The target is 8-oxo-dGTP diphosphatase from a viral metagenome, and the chain shown may be only one domain of it: MKVACGIMFDNANKILMGLRSDKGQNPNFWEFPGGKCEANETLEDCLHREWMEELNLKIKIEKLLHVSKSEDIECYFFIGKILDLGNLHVNVHQYVSFYDIEQLNQIRLFEDDRNIIPLLKN
The binder is a 75-residue minibinder, and the design from which the work began was: MLSLAEVRKNVTAVQMKIKYKGEADDALGARLENLARQAEEQGADPSLRLLIDDVRDLYAARKAIVDREEAERNQ

This is the structural model for those sequences.
Amino acid sequence: MKVACGIMFDNANKILMGLRSDKGQNPNFWEFPGGKCEANETLEDCLHREWMEELNLKIKIEKLLHVSKSEDIECYFFIGKILDLGNLHVNVHQYVSFYDIEQLNQIRLFEDDRNIIPLLKN
Amino acid sequence: MLSLAEVRKNVTAVQMKIKYKGEADDALGARLENLARQAEEQGADPSLRLLIDDVRDLYAARKAIVDREEAERNQ
Repeated sequence: MKVACGIMFDNANKILMGLRSDKGQNPNFWEFPGGKCEANETLEDCLHREWMEELNLKIKIEKLLHVSKSEDIECYFFIGKILDLGNLHVNVHQYVSFYDIEQLNQIRLFEDDRNIIPLLKN
Repeated sequence: MLSLAEVRKNVTAVQMKIKYKGEADDALGARLENLARQAEEQGADPSLRLLIDDVRDLYAARKAIVDREEAERNQ
């Protein structure tokens, strides 16, 4: 299983994080938004699709930061930028919020997302 | 017996199965509790103990959903 996750910065260099919905995805964890790659799409196409579906946001993918491998699950973490926040609609998450890298240490994350934080500091 | 580093890696793998596959069967629960026992026997640090407790809470929440859905299908 391949998952694409987006570490996407706004114009103030803050990272958009989504608070996971309580419907079938308890408990309330923050995440780098993304989702499962479909059979006939690239990981980048998956990330563009997931960000449009979940947030109604166009993004510019700049690089692949990290691949987290856990048994049969591979999570691909891309860094990039949000092109226009004026179109933001929160379709899947309870909330979204914008964080400095330092603030990510203070919110509830899945362990694989938490492991990304040291990599963001260079 | 797994090292504490291997225990942490395996607890993270359980968390990922719950997150991305929605798994919370009895086998996954037994796996998690075996990992927790190994952590306790080796004197796990507070960070690992907190991770295990977080994954226990995640498992319990998912299991309640899975069990309810299974009961509905069997009616």

Enzymes of this family break down an oxidized DNA building block before it can be incorporated into DNA. The site on the target combined three kinds of surface. Strand residues, among them Met1, Val3, Ser68, Ser70, Ile73 and Cys75, formed a partly greasy, partly polar face. Acidic side chains surrounded it: Glu31, Glu71 and Asp72 in loops, and Glu111, Asp112 and Asp113 in a helix. A further loop region offered Pro27, Phe29 and Phe110 beside the basic Arg108. The binder met this site mainly with its helices 1 and 3, while Arg31 of helix 2 reached Glu71. Both the complexes and the binding outcomes described here were computed from models, not measured in a laboratory.

The first step made the mutation Ala13Thr, in helix 1 of the binder. It was predicted to be beneficial to binding. In the starting design, Ala13 lay against the target's Glu71. Thr13 kept that contact and added one with Ser70. The gain probably came from the slightly larger, polar side chain, which suits a neighborhood of serine and glutamate. It outweighed the loss of two modeled contacts nearby, Met16 with Ile73 and Lys19 with Asp113. The design with Thr13 became the template.

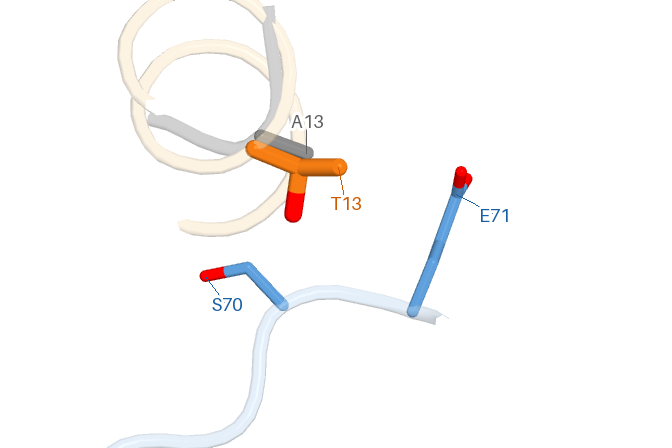
Ala13Thr, with the old side chain in gray, the new one in orange, and the target's Ser70 and Glu71 in blue. Each close-up shows one of several predicted models, with close polar atoms joined by dashes; the text follows the consensus of the predictions, so the two can differ.

The next step tested Ile65Leu, in helix 3. With this mutation, the binder was expected to bind about as well as before. Ile65 had no steady contact with the target, and Leu65 did little more than graze Gln25. The two side chains are nearly equal in size and greasiness, so a swap at the edge of the interface had little to change. The template stayed as it was, with Ile65.

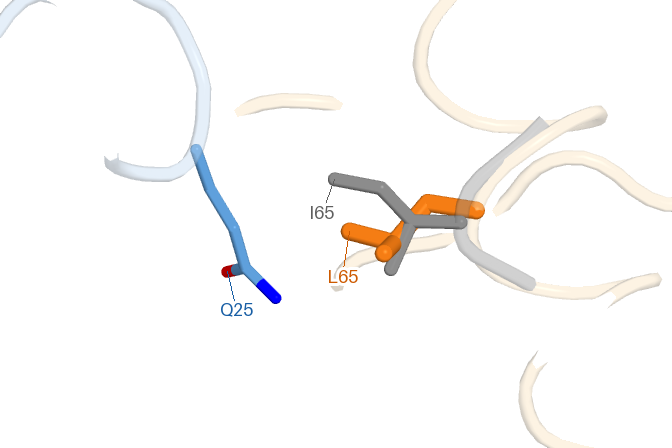
Ile65Leu, drawn with the target's Gln25.

Arg31Asn + Ala61Leu then changed helices 2 and 3 together. Compared with the template, the double mutant was predicted to grip the target less firmly. Arg31 had formed a salt bridge with Glu71, whereas Asn31, shorter and uncharged, made no steady contact. At position 61, alanine had rested on Gln25, and the bulkier leucine moved to Pro27. Either change might have been responsible, and the contacts do not separate them. The template was kept.

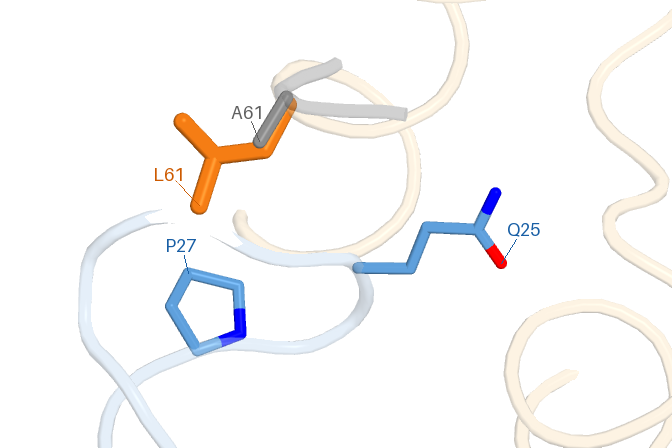
Ala61Leu, one of the two mutations in this step, drawn with the target's Gln25 and Pro27.

Leu51Ala + Ile65Leu came next, both in helix 3. For this variant, the predicted strength of binding shrank. Ile65Leu had already been tried alone on the same template with almost no effect, so suspicion falls on position 51. Leu51 packed against the target's Glu111; Ala51 still touched it, but with a much smaller side chain, and the lost bulk is the likely cause. New contacts in helix 1, including one between Met16 and Ile73, did not make up the difference. Leu51 was retained in the template.

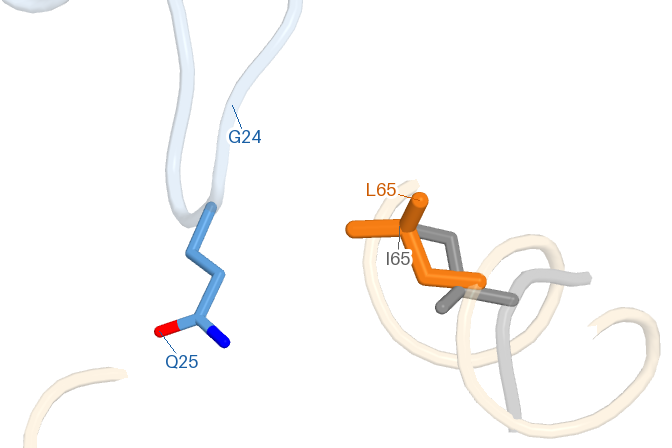
Ile65Leu, one of the two mutations in this step, drawn with the target's Gly24 and Gln25.

Arg31Met + Arg62Glu followed, in helices 2 and 3. With both mutations included, the binder was predicted to underperform the template. Met31 could not replace the salt bridge between Arg31 and Glu71. Arg62 had only brushed Gln25, while Glu62 packed against that residue and hydrogen-bonded to it. One position therefore lost a contact and the other gained one, and the contacts alone do not explain why the sum was unfavorable. The template did not change.

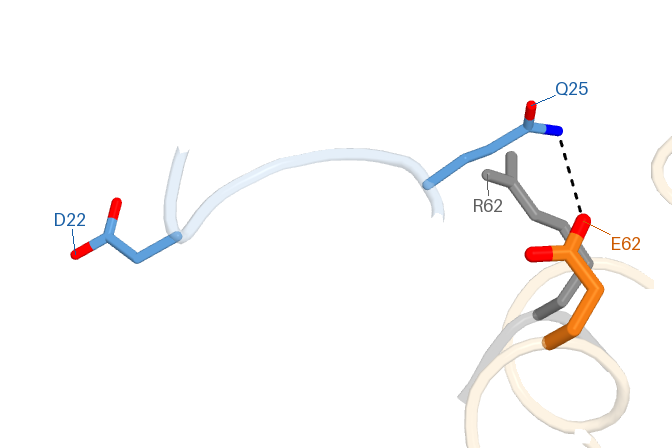
Arg62Glu, one of the two mutations in this step, drawn with the target's Asp22 and Gln25.

Lys17Thr + Lys19Trp altered two neighboring lysines of helix 1. The pair was predicted to be severely detrimental to binding. Lys17 had formed a salt bridge with Glu71, and Thr17 merely skimmed Ile73. Lys19 had paired with Glu31 and lain against Phe110; Trp19 kept the packing on Phe110 and added some on Arg20, but lost the charge pairing. Removing two positive charges from a strongly acidic area is the probable reason, although the share of each mutation is unknown. Both lysines stayed in the template.

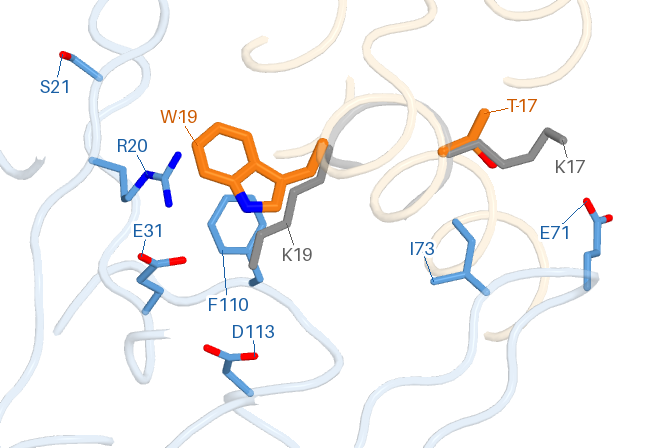
Lys17Thr + Lys19Trp, drawn with the target's Arg20, Ser21, Glu31, Glu71, Ile73, Phe110 and Asp113.

Lys19Arg + Lys21Leu again changed two lysines of helix 1. As for this pair, the binder was predicted to end up binding better. Lys19 had a salt bridge with Glu31; Arg19 kept it and added others with Asp112 and Asp113, despite lying near the like-charged Arg20. Lys21 had packed on Met1 and Ile73 and paired with Asp72. Leu21 kept the packing and gave up the charge, while the binder's Lys17 picked up Asp72. The wider set of charge pairs around Arg19 may explain the gain, but the two mutations were not tested apart. Both entered the template.

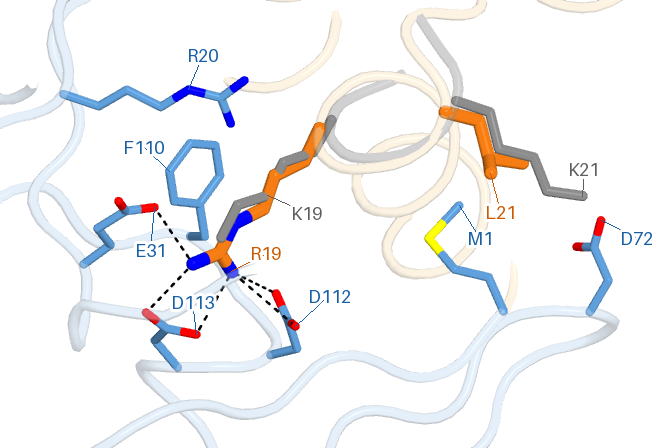
Lys19Arg + Lys21Leu, drawn with the target's Met1, Arg20, Glu31, Asp72, Phe110, Asp112 and Asp113.

Met16Tyr + Arg19Trp placed two aromatic residues in helix 1. Compared with the template, this variant was predicted to hold the target far less firmly. Before the change, Met16 packed on Ser70, Ile73 and Asp112, and Arg19 paired with Glu31, Asp112 and Asp113. The model gave no reliable placement for either new side chain, so there are no new contacts from which to explain the result. What can be said is that Trp19 could not supply the positive charge of Arg19. The template was left alone.

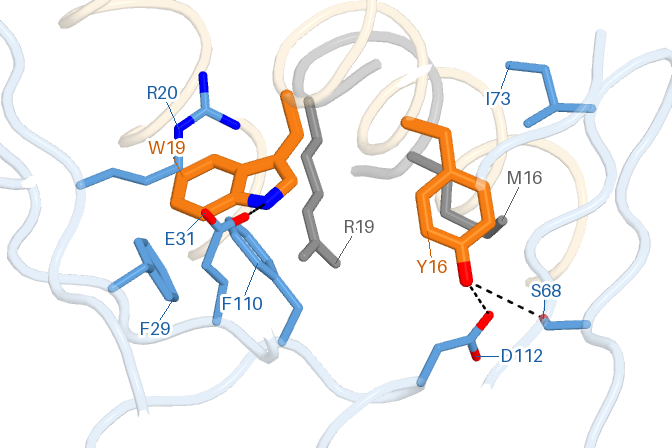
Met16Tyr + Arg19Trp, drawn with the target's Arg20, Phe29, Glu31, Ser68, Ile73, Phe110 and Asp112.

Arg19Asn + Asp57Ser joined a change in helix 1 to one in helix 3. The computed strength of binding declined. Asn19 hydrogen-bonded to Arg20 and Asn26 and still touched Phe110, but it had none of Arg19's salt bridges to the acidic residues. Asp57 had been paired with the target's Arg108, and Ser57 made no steady contact. Both mutations thus exchanged a charged partner for a neutral one, a plausible cause, though not one that can be assigned to either position. Leu58 also lost its packing on Phe29 and Phe110. The template still carried Arg19 and Asp57.

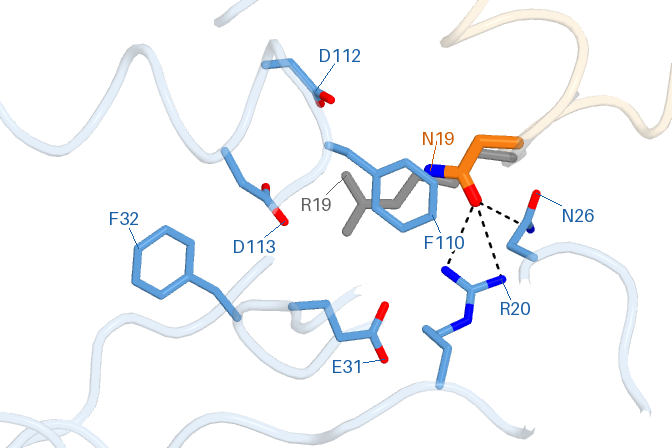
Arg19Asn, one of the two mutations in this step, drawn with the target's Arg20, Asn26, Glu31, Phe32, Phe110, Asp112 and Asp113.

Leu58Lys was made alone, in helix 3. With it, the binder was predicted to fall far behind the template. Leu58 had packed on two aromatic residues, Phe29 and Phe110. Lys58 kept only Phe29 and came close to Arg108, which has the same charge. Putting a positive charge in a greasy pocket beside an arginine very likely accounts for the drop. Ala61 also lost its contact with Pro27. Because nothing else was mutated, the result belongs to position 58, and Leu58 was kept.

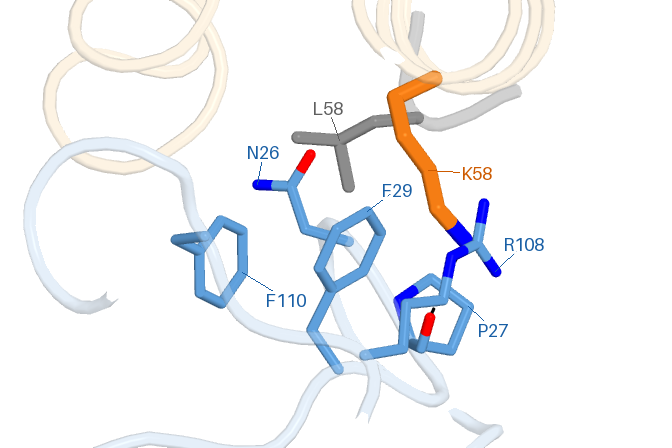
Leu58Lys, drawn with the target's Asn26, Pro27, Phe29, Arg108 and Phe110.

Met16Lys + Lys17Arg returned to helix 1. Together they were predicted to be strongly beneficial to binding. Met16 had packed on Ser70, Ile73 and Asp112. Lys16 kept all three contacts, formed a salt bridge with Asp112, and hydrogen-bonded to Ser68 and Ser70. Arg17 held the same salt bridges, to Glu71 and Asp72, that Lys17 had held. The new contacts therefore point to Lys16, whose charge and polarity match its surroundings, but Arg17 was never tested separately. Thr13 lost a hydrogen bond to Ser70 along the way. Both mutations joined the template.

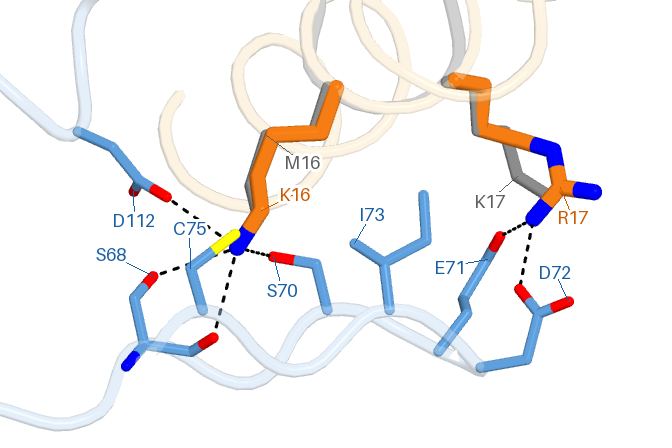
Met16Lys + Lys17Arg, drawn with the target's Ser68, Ser70, Glu71, Asp72, Ile73, Cys75 and Asp112.

Arg31Tyr tested helix 2 by itself. With this mutation, the binder was predicted to bind about as well as before. Tyr31 lost the salt bridge to Glu71 and gained no steady contact in return. A likely reading is that this charge pair added little, perhaps because Arg17 also engaged Glu71. The earlier losses that included position 31 therefore cannot simply be blamed on it. The template kept Arg31.

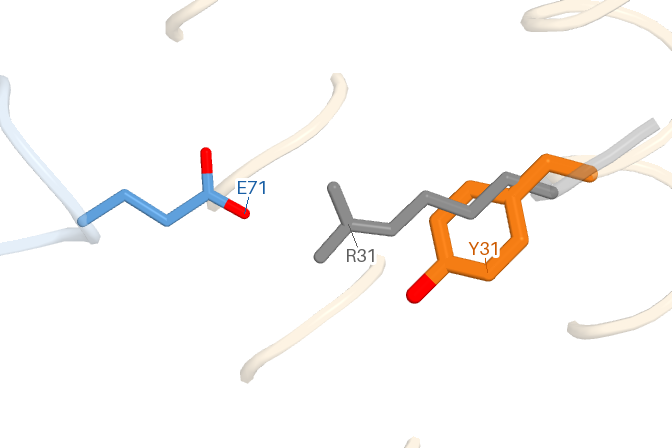
Arg31Tyr, drawn with the target's Glu71.

Arg19Lys + Ala61Ser combined helix 1 with helix 3. Compared with the template, the variant was expected to grip the target less firmly. Lys19 kept the positive charge and the salt bridge with Glu31, but not the one Arg19 had made with Asp113. Ala61 had rested on Pro27, whereas the more polar Ser61 only skirted Gln25. Leu58 lost its contacts with Pro27 and Phe29 as well. Losses arose near both positions, so neither mutation can be singled out. Arg19 and Ala61 remained.

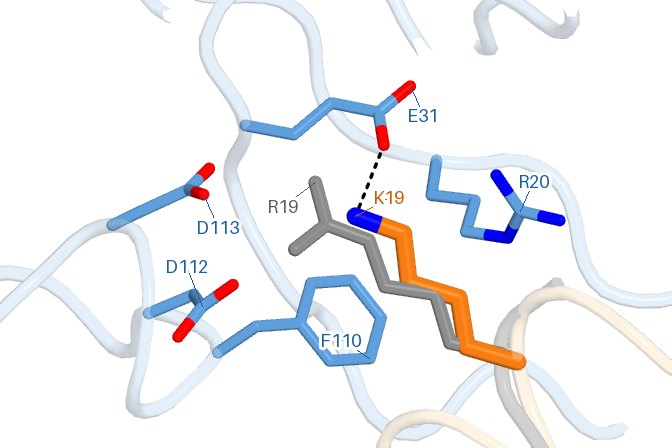
Arg19Lys, one of the two mutations in this step, drawn with the target's Arg20, Glu31, Phe110, Asp112 and Asp113.

Arg19Leu + Asp54Gly removed a charge from each of the same two helices. The predicted strength of binding fell sharply. Leu19 packed on Arg20 and Phe110 but could not pair with Glu31 or Asp113. Asp54 had packed on Phe29 and formed a salt bridge with Arg108; Gly54, with no side chain, scarcely met either. The loss of charge pairs at both ends of the site probably contributed, in proportions that remain unknown. The template was unchanged.

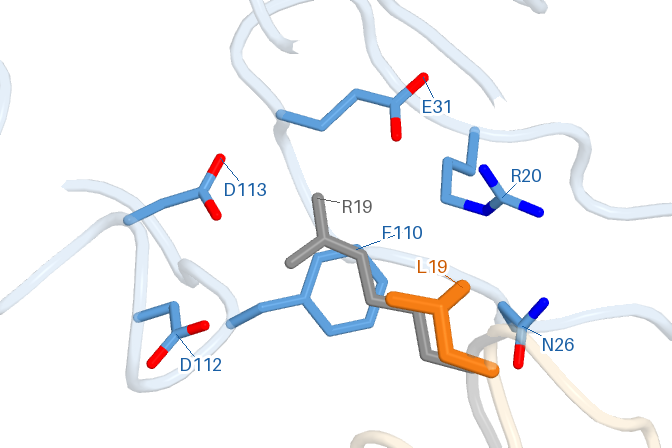
Arg19Leu, one of the two mutations in this step, drawn with the target's Arg20, Asn26, Glu31, Phe110, Asp112 and Asp113.

Leu51Asp + Asp54Gly changed two positions in helix 3. With both in place, the binder was predicted to underperform the template. Leu51 had packed on Glu111. Asp51 instead set a negative charge close to that glutamate, although it also formed a salt bridge with the target's Arg114. Gly54 again gave up the pairing with Arg108. Repulsion at position 51 and the missing charge at 54 are both reasonable suspects, and this step does not divide them. Leu51 and Asp54 were kept.

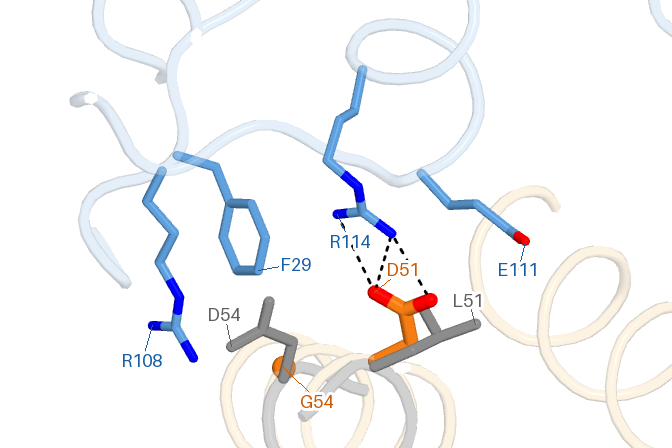
Leu51Asp + Asp54Gly, drawn with the target's Phe29, Arg108, Glu111 and Arg114.

Arg19Val + Ala64Gly was the next pair, in helices 1 and 3. It was predicted to be detrimental to binding. Val19 still touched Phe110, and its backbone kept the hydrogen bond to Arg20, but the salt bridges with Glu31 and Asp113 were gone. Ala64 had only grazed Gln25, and Gly64 made no steady contact. The larger loss of contacts was at position 19, where an uncharged side chain faced acidic residues, but a part played by Ala64Gly cannot be excluded. The template kept both original residues.

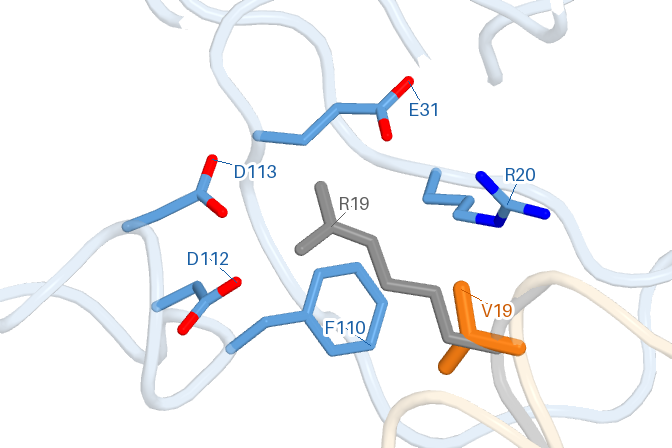
Arg19Val, one of the two mutations in this step, drawn with the target's Arg20, Glu31, Phe110, Asp112 and Asp113.

Thr13Leu + Leu51Arg paired one more change in helix 1 with one in helix 3. As for this variant, the binder was predicted to end up binding worse. Leu13 touched the same Ser70 and Glu71 as Thr13 had. Arg51 packed on Glu111 and even gained a salt bridge with it, but it also came close to the like-charged Arg114. Lys16 lost its packing on Asp112. The contacts do not clearly explain the decline, and neither mutation can be held solely responsible. The template was retained.

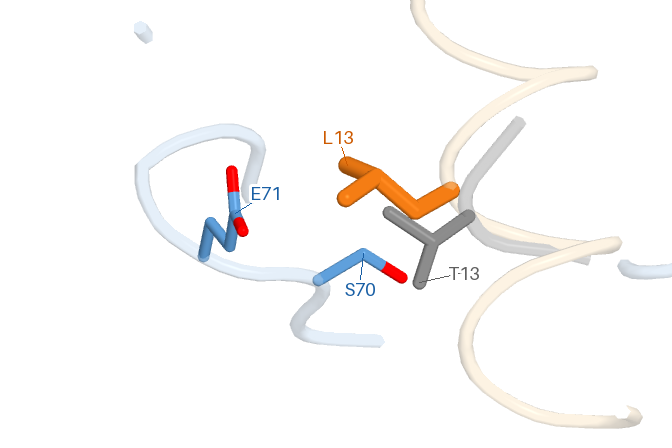
Thr13Leu, one of the two mutations in this step, drawn with the target's Ser70 and Glu71.

The best design overall was therefore the one that carried Ala13Thr, Met16Lys, Lys17Arg, Lys19Arg and Lys21Leu, and it was predicted to bind far better than the starting design: MLSLAEVRKNVTTVQKRIRYLGEADDALGARLENLARQAEEQGADPSLRLLIDDVRDLYAARKAIVDREEAERNQ

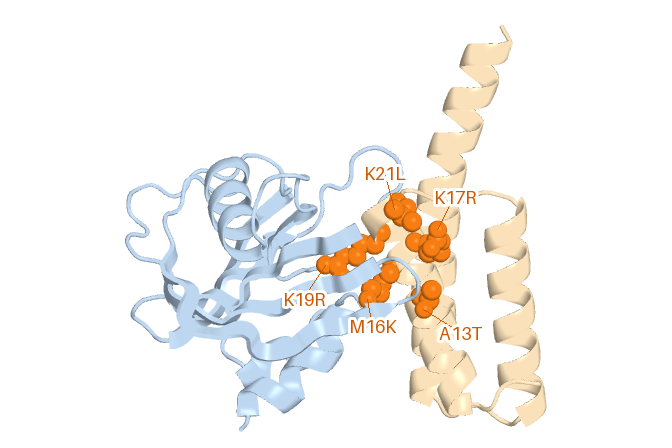
The whole complex, with the target in pale blue, the binder in pale orange, and the side chains that differ from the starting design as orange spheres.

Taken together, the predictions favored a binder whose helix 1 was basic where the target was acidic. Position 19 appeared to want arginine: every replacement tried there was predicted to be worse, including lysine, though each came with a second mutation. Lysine at 16 and arginine at 17 suited Ser68, Ser70, Glu71, Asp72 and Asp112, with the credit shared between them. Threonine fitted at 13, where it met Ser70 and Glu71. Leucine at 21 was compatible with the greasy patch of Met1 and Ile73, although it was tested only alongside Lys19Arg.

In helix 3, the predictions favored a greasy side chain at 58, packed among Pro27, Phe29 and Phe110, and the lysine tested there alone was strongly disfavored. Leucine also looked best at 51: alanine was predicted to be weaker, as were the pairs containing aspartate or arginine. Asp54 and Asp57 were worth keeping as partners for Arg108, though neither was tested alone. Positions 31 and 65 looked more tolerant, since Arg31Tyr and Ile65Leu each changed little. What the predictions advise against is removing positive charge from helix 1 where it faces the acidic residues, and placing positive charge beside Arg108.